# Shaping a nanobody against an MmcQ/YjbR family protein

A glutamine in one loop of the target, a bacterial MmcQ/YjbR family DNA-binding protein, meets both CDR1 and CDR3 of the starting nanobody. Nearby, a patch of leucines and proline lies against CDR2. All structures and binding effects described here come from computation, not experiment.

The target: MATRKLSLATIRRTVSALPGVEEGTSYGTPAWRYKGKLLARLHQDGRSVVLKVGNETRDHLLQAGSDTFFITDHYVSYPMVLARVDRLSAVDLKKLLLRAIETTQR

The starting binder: QVQLQESGGGLVQAGGSLRLSCAASGNLSGIGLEGWYRQAPGKEREFVAGIYNDDVTFYADSVKGRFTISRDNAKNTVYLQMNSLKPEDTAVYYCAVYLVISPRTGSYKPYWGQGTQVTVSS

Modelled complex:
């Protein structure tokens, strides 16, 4: 059985279900905020999600050598990482965002 | 290498409806996201509605429940059905497509139409 890819619709459902997270838009795409601060957004490429995970977590994810996480020139100066939807699991997405929410509360 | 042409704008009374069309031509491979934006005189261009290539749709809060974005892939055309129009909806409406330049890096380029005027009288 082939591994089920996450869809944009599934990502929307997963992120919107997190406690205290509100869906809106940012730069013409769906975006999610926690206490008014950006947490995540869908990317304009139609195949990636942008996650505000902080510089330490971003650097760790990029250094791990996974095909899942990457960065574009636009985001080099931001505490954000991009993830390919077709390589990201809902479980990992939820874990990353719950950690990001916890860090943002500090 | 993508050209967009909006049509369907005009003058309409408050409470009325219009349907905008955005016909695309040129090299359309690699489009991930299509959308509608608007710009009223003296204001910045603002997002209205978007549709991804897998048909996930989303809207600005100001138009939710009144506007519907849709796509006809056979005609390479995106539509914006605008119902319950208000004077505040008066603007030039632009369609946009986001062409993925590099799937590896996620780089993209936006292409814009020329715009179509929508004027809603009170």
């Amino acid at each position: 059985m082939a591994t089920r890819k996450l869809s944009l619709a599934t990502i929307r459902r997963t992120v919107s279900a997190l406690p205290g997270v509100e869906e809106g838009t940012s730069y013409g795409t769906p975006a999610w905020r926690y206490k008014g601060k950006l947490l995540a957004r869908l990317h304009q490429d139609g195949r990636s999600v942008v996650l505000k995970v902080g510089n330490e977590t971003r650097d760790h994810l990029l250094q791990a050598g996974s095909d899942t996480f990457f960065i574009t020139d636009h985001y080099v100066s931001y505490p954000m990482v991009l993830a390919r939807v077709d390589r990201l699991s809902a479980v990992d997405l939820k874990k990353l965002l719950l950690r990001a929410i916890e860090t943002t509360q500090r | 290498q993508v050209q967009l042409q909006e049509s369907g704008g005009g003058l309409v009374q408050a409470g009325g409806s219009l349907r905008l069309s955005c016909a695309a031509s040129g090299n359309l491979s690699g489009i991930g996201l299509e959308g509608w934006y608007r710009q009223a005189p003296g204001k910045e261009r603002e997002f209205v509605a978007g549709i991804y290539n897998d048909d996930v749709t989303f809207y600005a809060d100001s138009v939710k429940g009144r506007f519907t974005i849709s796509r006809d892939n056979a005609k390479n055309t995106v539509y914006l059905q605008m119902n319950s129009l208000k004077p505040e909806d008066t603007a030039v409406y632009y369609c946009a497509v986001y062409l993925v330049i590099s799937p590896r890096t996620g780089s993209y380029k936006p292409y814009w139409g020329q715009g179509t005027q929508v004027t809603v009288s009170s």

Numbering runs sequentially along each chain and follows no antibody scheme. Every change is made in the binder, and each variant is built on and compared with the incumbent, the best design so far.

## 1. What's the predicted verdict on Tyr52 to Glu, Phe58 to Val, Tyr59 to Phe and Tyr108 to Val?

Unfavorable: much weaker predicted binding, with no reliable pose. In CDR2, Tyr52 rests on the target's Leu8, Pro30, Leu42 and Gly46 and hydrogen-bonds to its His43 backbone, while Phe58 covers target residues Gly28 to Pro30. CDR3's Tyr108 meets the target's His43 and Gln44; Tyr59 is peripheral. Removing so many rings probably strips away packing, though no single change can be blamed.

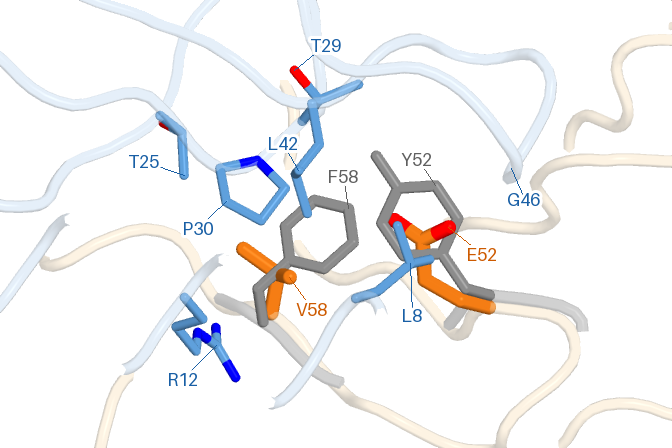
Tyr52 to Glu and Phe58 to Val, overlaid on the earlier pose near target Leu8, Pro30 and Leu42, with old side chains gray, new ones orange and target residues blue. Each close-up shows one of several predicted models, with close polar atoms joined by dashes; a bond that most other predictions lack is treated as absent in the text.

## 2. Is predicted binding lost with Tyr98 to Pro?

Yes, it declines sharply, and the binder has no convincing placement. Tyr98 lies against the target's Gln44 at the base of CDR3. Proline removes that ring, but also restricts the backbone and lacks an amide hydrogen, so it may distort the loop's footing.

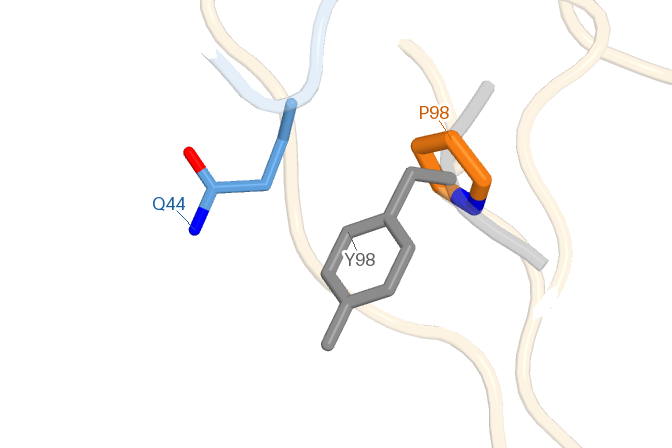
Tyr98 to Pro, overlaid on the earlier pose beside target Gln44.

## 3. Do Tyr52 to Arg, Phe58 to Leu, Pro103 to Lys and Tyr108 to Phe make a better binder in the model?

No, a far worse one in the model, with an uncertain pose. Arginine brings a charge to the largely nonpolar patch under Tyr52, and leucine lacks the flat face of Phe58. These are plausible costs, but they cannot be separated from the CDR3 changes, where Pro103 only grazes the target's Arg47 and position 108 keeps a ring.

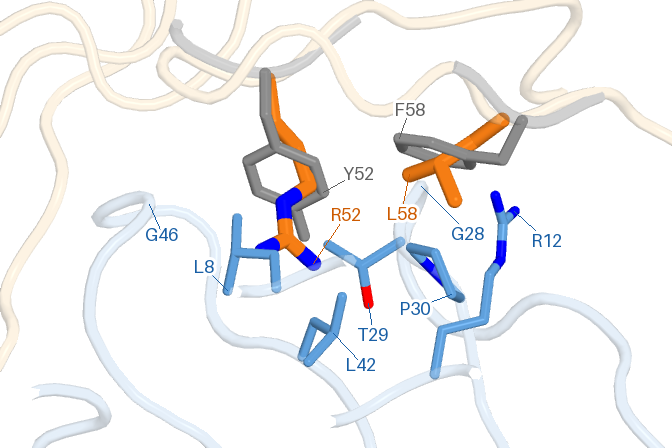
Tyr52 to Arg and Phe58 to Leu, overlaid on the earlier pose near target Leu8, Gly28, Pro30 and Leu42.

## 4. Should I expect Asp54 to Tyr to boost binding?

No, expect a steep decline, with no dependable pose. Asp54 in CDR2 touches the target's Leu8. A ring might seem a good partner for leucine, so the contacts do not explain the result. Tyrosine may be too bulky here, or the loop may need aspartate to turn.

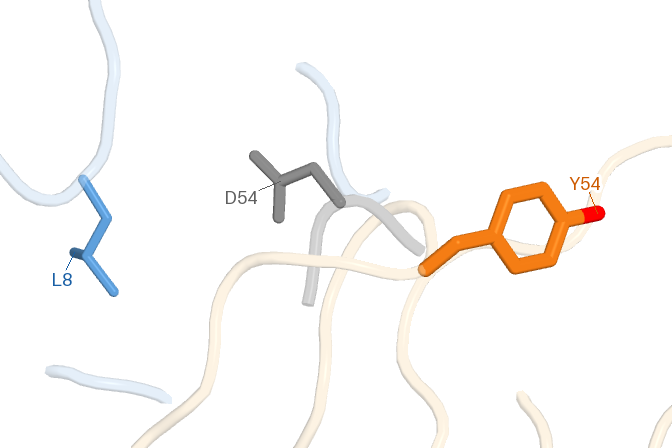
Asp54 to Tyr beside target Leu8.

## 5. Do Phe58 to Met, Thr105 to Glu, Gly106 to Ser and Tyr108 to Phe reduce predicted affinity?

Yes, predicted affinity decreases, and the pose becomes doubtful. Flexible methionine replaces the ring lying across the target's Gly28, Thr29 and Pro30. In CDR3, Thr105 and Gly106 only brush the area around the target's Phe70, and Tyr108 loses its hydroxyl. The missing ring is a reasonable suspect, though an unproven one.

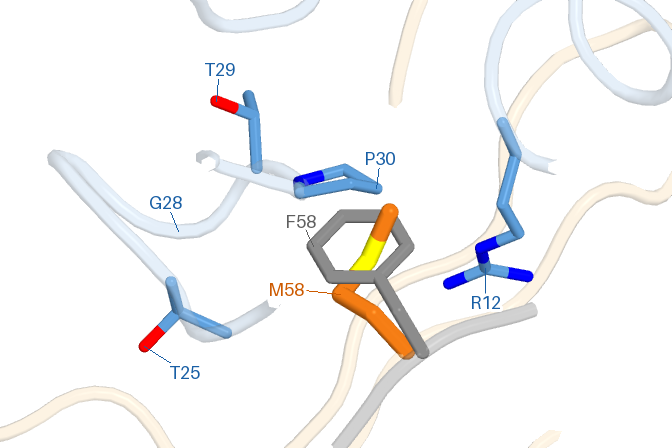
Phe58 to Met near target Gly28, Thr29 and Pro30.

## 6. If you tried Gly106 to Ala, what would you anticipate for binding?

A predicted improvement, making this variant the incumbent. Gly106 in CDR3 makes only glancing contact with the target's His43, Asp45 and Phe70, whereas alanine settles against Phe70. Its methyl group probably fills a small gap beside the ring and may also steady the loop.

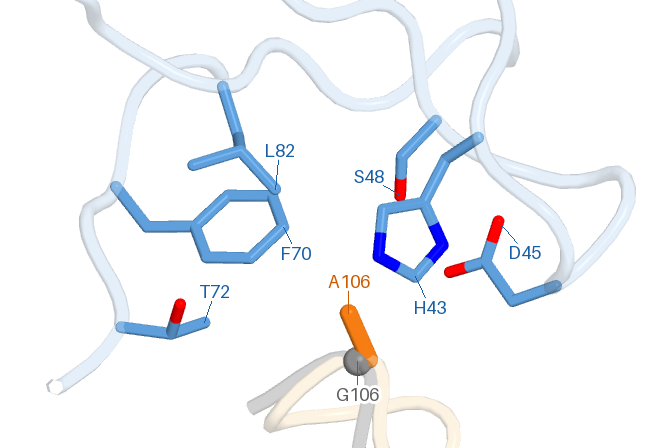
Gly106 to Ala near target His43, Asp45 and Phe70.

## 7. What's the predicted verdict on Tyr52 to Asn?

Unfavorable: far weaker predicted binding and no trustworthy pose. This time position 52 changes alone. Asparagine can form hydrogen bonds, but is probably too short to reach the target's His43 backbone and too small and polar to cover its Leu8, Pro30 and Leu42. Tyrosine does both jobs.

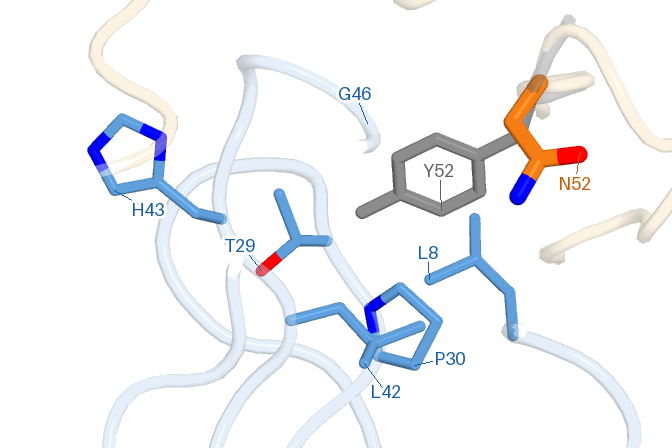
Tyr52 to Asn, overlaid on the earlier pose near target Leu8, Pro30, Leu42 and His43.

## 8. Is predicted binding lost with Leu33 to Tyr?

Yes, it falls a long way, and the model finds no firm placement. Leu33 in CDR1 leans on the target's Gln44, as do the binder's Tyr98 and Tyr108. Another large, rigid ring may overcrowd that space.

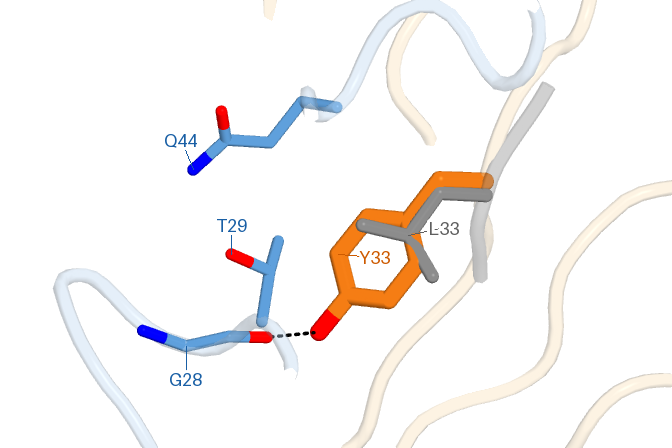
Leu33 to Tyr near target Gly28, Thr29 and Gln44.

## 9. Does Val56 to Phe make a better binder in the model?

Yes, it is predicted to, and it becomes the incumbent, keeping Ala106. Val56 in CDR2 reaches the target's helical Leu8 and Ala9. Phenylalanine retains both and extends to Arg12, Pro30 and Leu42, so the gain likely comes from burying more nonpolar surface. Elsewhere, the binder's Leu33 gains a backbone-to-backbone hydrogen bond with target Gln44, while Asp54 eases away from target Leu8.

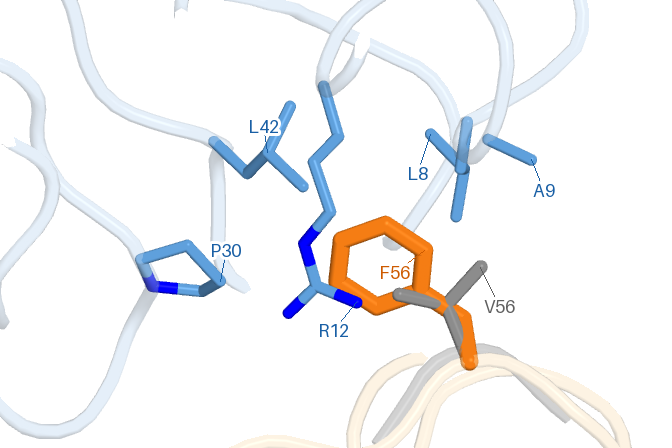
Val56 to Phe among target Leu8, Ala9, Arg12, Pro30 and Leu42.

## 10. Should I expect Ile31 to Gln, Tyr52 to Arg, Phe56 to Val and Tyr59 to Leu to boost binding?

No, expect a large decline, without a credible pose. Ile31 and Tyr59 merely skim the target's Arg47 and Thr25, respectively. The other changes remove both rings from its Leu8, Pro30 and Leu42 patch. Earlier designs hold their pose with Val56, so losing Tyr52 is the likelier problem, although this variant does not isolate it.

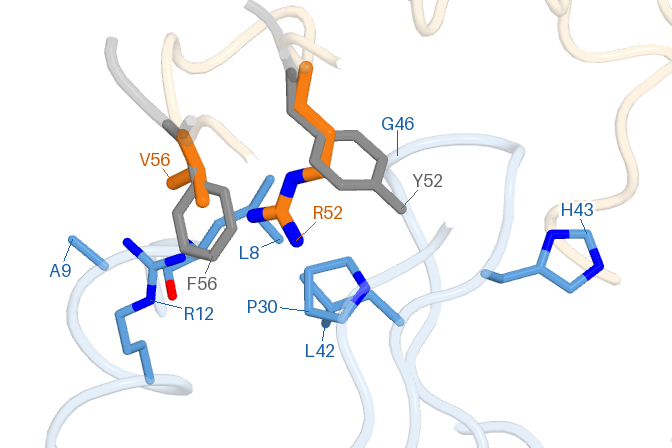
Tyr52 to Arg and Phe56 to Val, overlaid on the earlier pose near target Leu8, Pro30 and Leu42.

## 11. Do Leu33 to Pro, Thr57 to Ile, Phe58 to His and Tyr98 to Ile reduce predicted affinity?

Yes, predicted affinity drops greatly, and the pose is unresolved. Proline could disturb the backbone hydrogen bond between position 33 and the target's Gln44, while histidine offers a smaller, more polar cover for its Gly28 to Pro30 stretch. Thr57 bonds to target Arg12 through its backbone, which isoleucine could in principle preserve. Tyr98's ring also goes, and the costs cannot be apportioned.

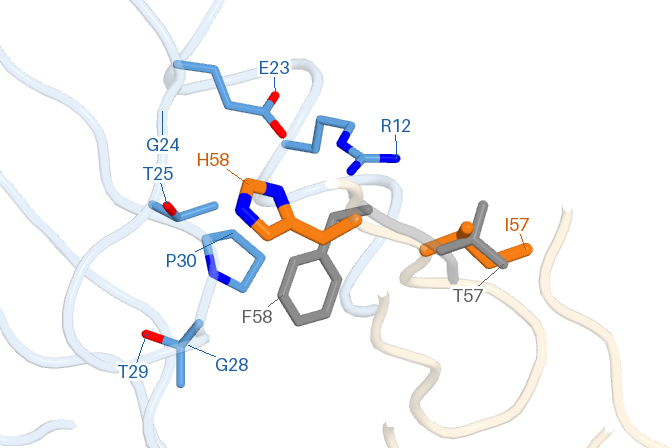
Phe58 to His and Thr57 to Ile, overlaid on the earlier pose near target Arg12, Gly28, Thr29 and Pro30.

## 12. If you tried Gly30 to Asn, Leu33 to Gln, Tyr98 to Phe and Ser102 to Asn, what would you anticipate for binding?

A predicted improvement, and all these changes join the incumbent. Gln33 trades leucine's contacts with target Gln44 for a hydrogen bond to the target's Gly28 backbone, while Phe98 stays against Gln44. Asn30 still just grazes target Arg47, and Asn102 has no lasting contact. The binder's Arg104 gains a salt bridge with target Asp67, but approaches the positive Arg84 and Arg87 too. The new polar bonds may help, though no change earns individual credit.

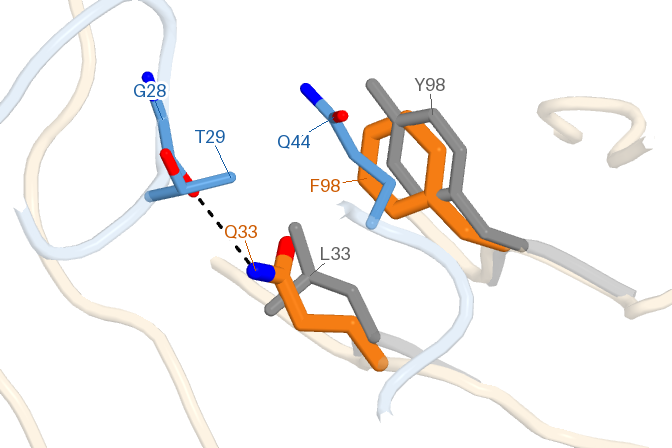
Leu33 to Gln and Tyr98 to Phe near target Gly28, Thr29 and Gln44.

## 13. What's the predicted verdict on Phe98 to Ser?

Indifferent: no real change in predicted binding, so Phe98 stays. Serine hardly reaches the target's Gln44, but the binder's Gln33 now rests against that residue and bonds to its backbone. Binder Asn30 also bonds to target Arg47, which Val100 leaves. These shifts may compensate for the ring, suggesting that proline's earlier cost here comes from the backbone.

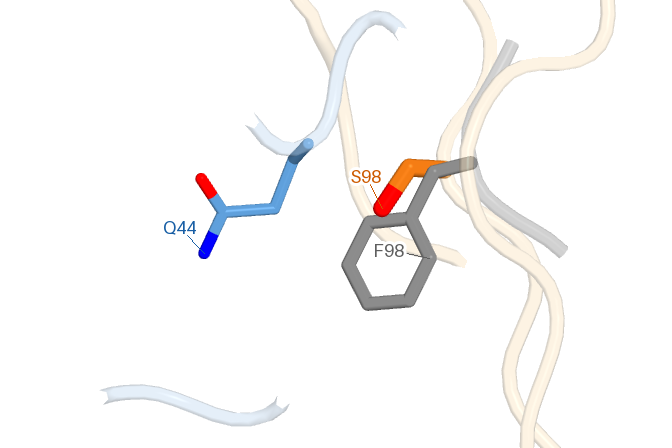
Phe98 to Ser beside target Gln44.

## 14. Is predicted binding lost with Arg104 to His?

No, it is preserved in the prediction, and the incumbent stands. Histidine keeps this CDR3 position's backbone hydrogen bond to the target's Arg84. It gives up the salt bridge with target Asp67, but also the like-charge encounters with Arg84 and Arg87. The lost attraction and repulsion may roughly cancel.

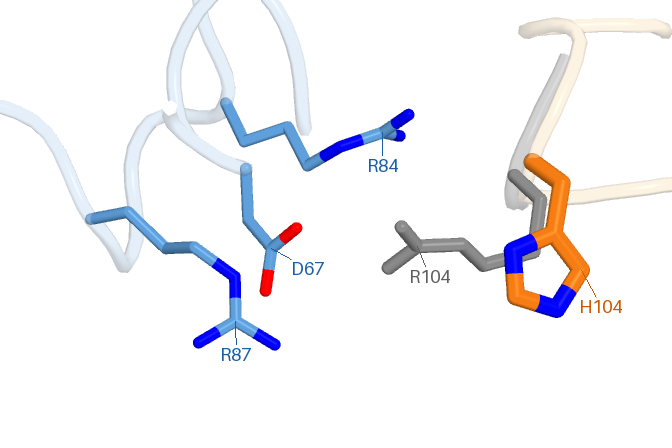
Arg104 to His near target Asp67, Arg84 and Arg87.

## 15. Do Gly32 to Glu, Asp54 to Glu, Thr57 to Pro and Arg104 to Ser make a better binder in the model?

No, a much worse one in the model, with no settled pose. Gly32 sits close to the target's Gln44, Asp45 and Gly46, where glutamate could add crowding and repulsion. Proline could bend the backbone that bonds to target Arg12, and Glu54 lengthens a side chain at the helix edge. Ser104 forfeits the salt bridge, though histidine does so harmlessly. The cause remains open.

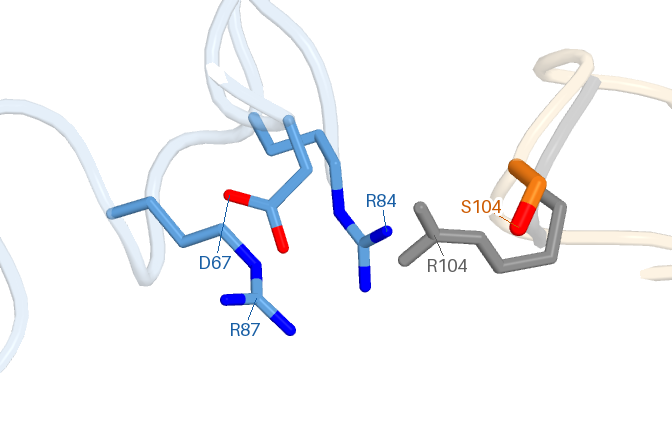
Arg104 to Ser near target Asp67, Arg84 and Arg87.

## 16. Should I expect Phe56 to Pro to boost binding?

No, expect a large decline. Proline holds on to the target's Ala9 but loses Leu8, Arg12, Pro30 and Leu42. The binder's Asp55 moves against Leu8, and Arg104 leaves its charged neighbors. Together with the valine comparison, this suggests that position 56 rewards broad nonpolar coverage, though proline may also strain CDR2.

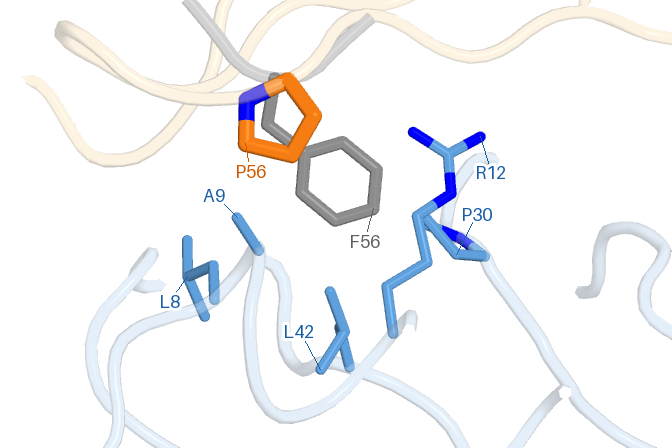
Phe56 to Pro among target Leu8, Ala9, Arg12, Pro30 and Leu42.

## 17. Does Thr57 to Arg reduce predicted affinity?

No, predicted affinity seems steady, and Thr57 is retained. The hydrogen bond to the target's Arg12 survives, presumably because it uses the binder's backbone. Elsewhere, binder Asn30 and Gln33 gain contacts with target Arg47 and Gln44, respectively, while Arg104 loses both its salt bridge and its like-charge neighbors.

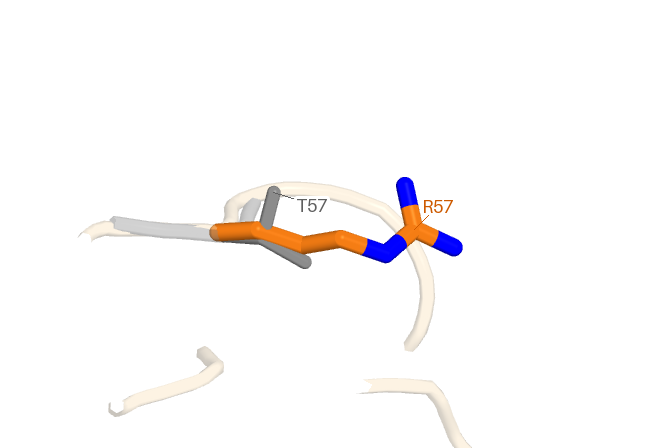
Thr57 to Arg, with no target residue near enough to be drawn.

## What does this target want from a binder?

The best design is variant 12, which carries Gly30 to Asn, Leu33 to Gln, Val56 to Phe, Tyr98 to Phe, Ser102 to Asn and Gly106 to Ala. It is predicted to bind far better than the start, with a confidently modelled interface.

Its sequence: QVQLQESGGGLVQAGGSLRLSCAASGNLSNIGQEGWYRQAPGKEREFVAGIYNDDFTFYADSVKGRFTISRDNAKNTVYLQMNSLKPEDTAVYYCAVFLVINPRTASYKPYWGQGTQVTVSS

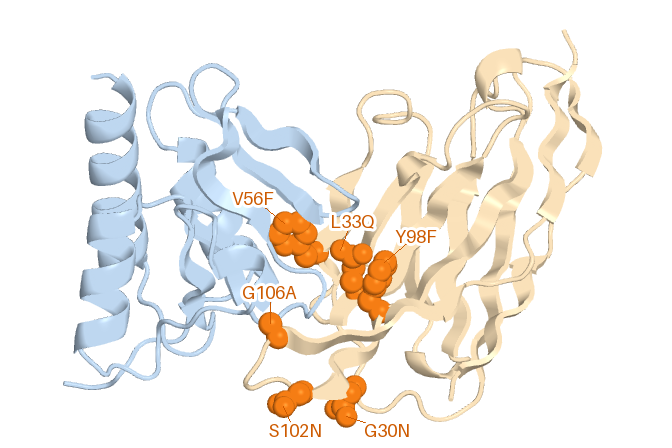
The final complex, with the target pale blue, the binder pale orange and side chains that differ from the start as orange spheres.

The predictions favor an aromatic CDR2. Tyr52 and Phe56 cover the target's Leu8, Pro30 and Leu42, with Tyr52 also bonding to the His43 backbone. Phe58 and framework Phe47 continue the cover around target Gly28, although Phe58 is never changed alone and Phe47 is untested.

In CDR3, the predictions favor a small alanine at 106 against the target's His43 and Phe70, with Tyr108 beside its His43 and Gln44 and Val100 on its Asp45 and Arg47. CDR1 accommodates a flexible, polar glutamine at 33. Binder positions 57 and 104 make backbone hydrogen bonds and accept another side chain, while 98 can do without its ring.

The predictions argue against a small polar or charged residue at 52, a bulky tyrosine at 33 or 54, and proline at 56 or 98.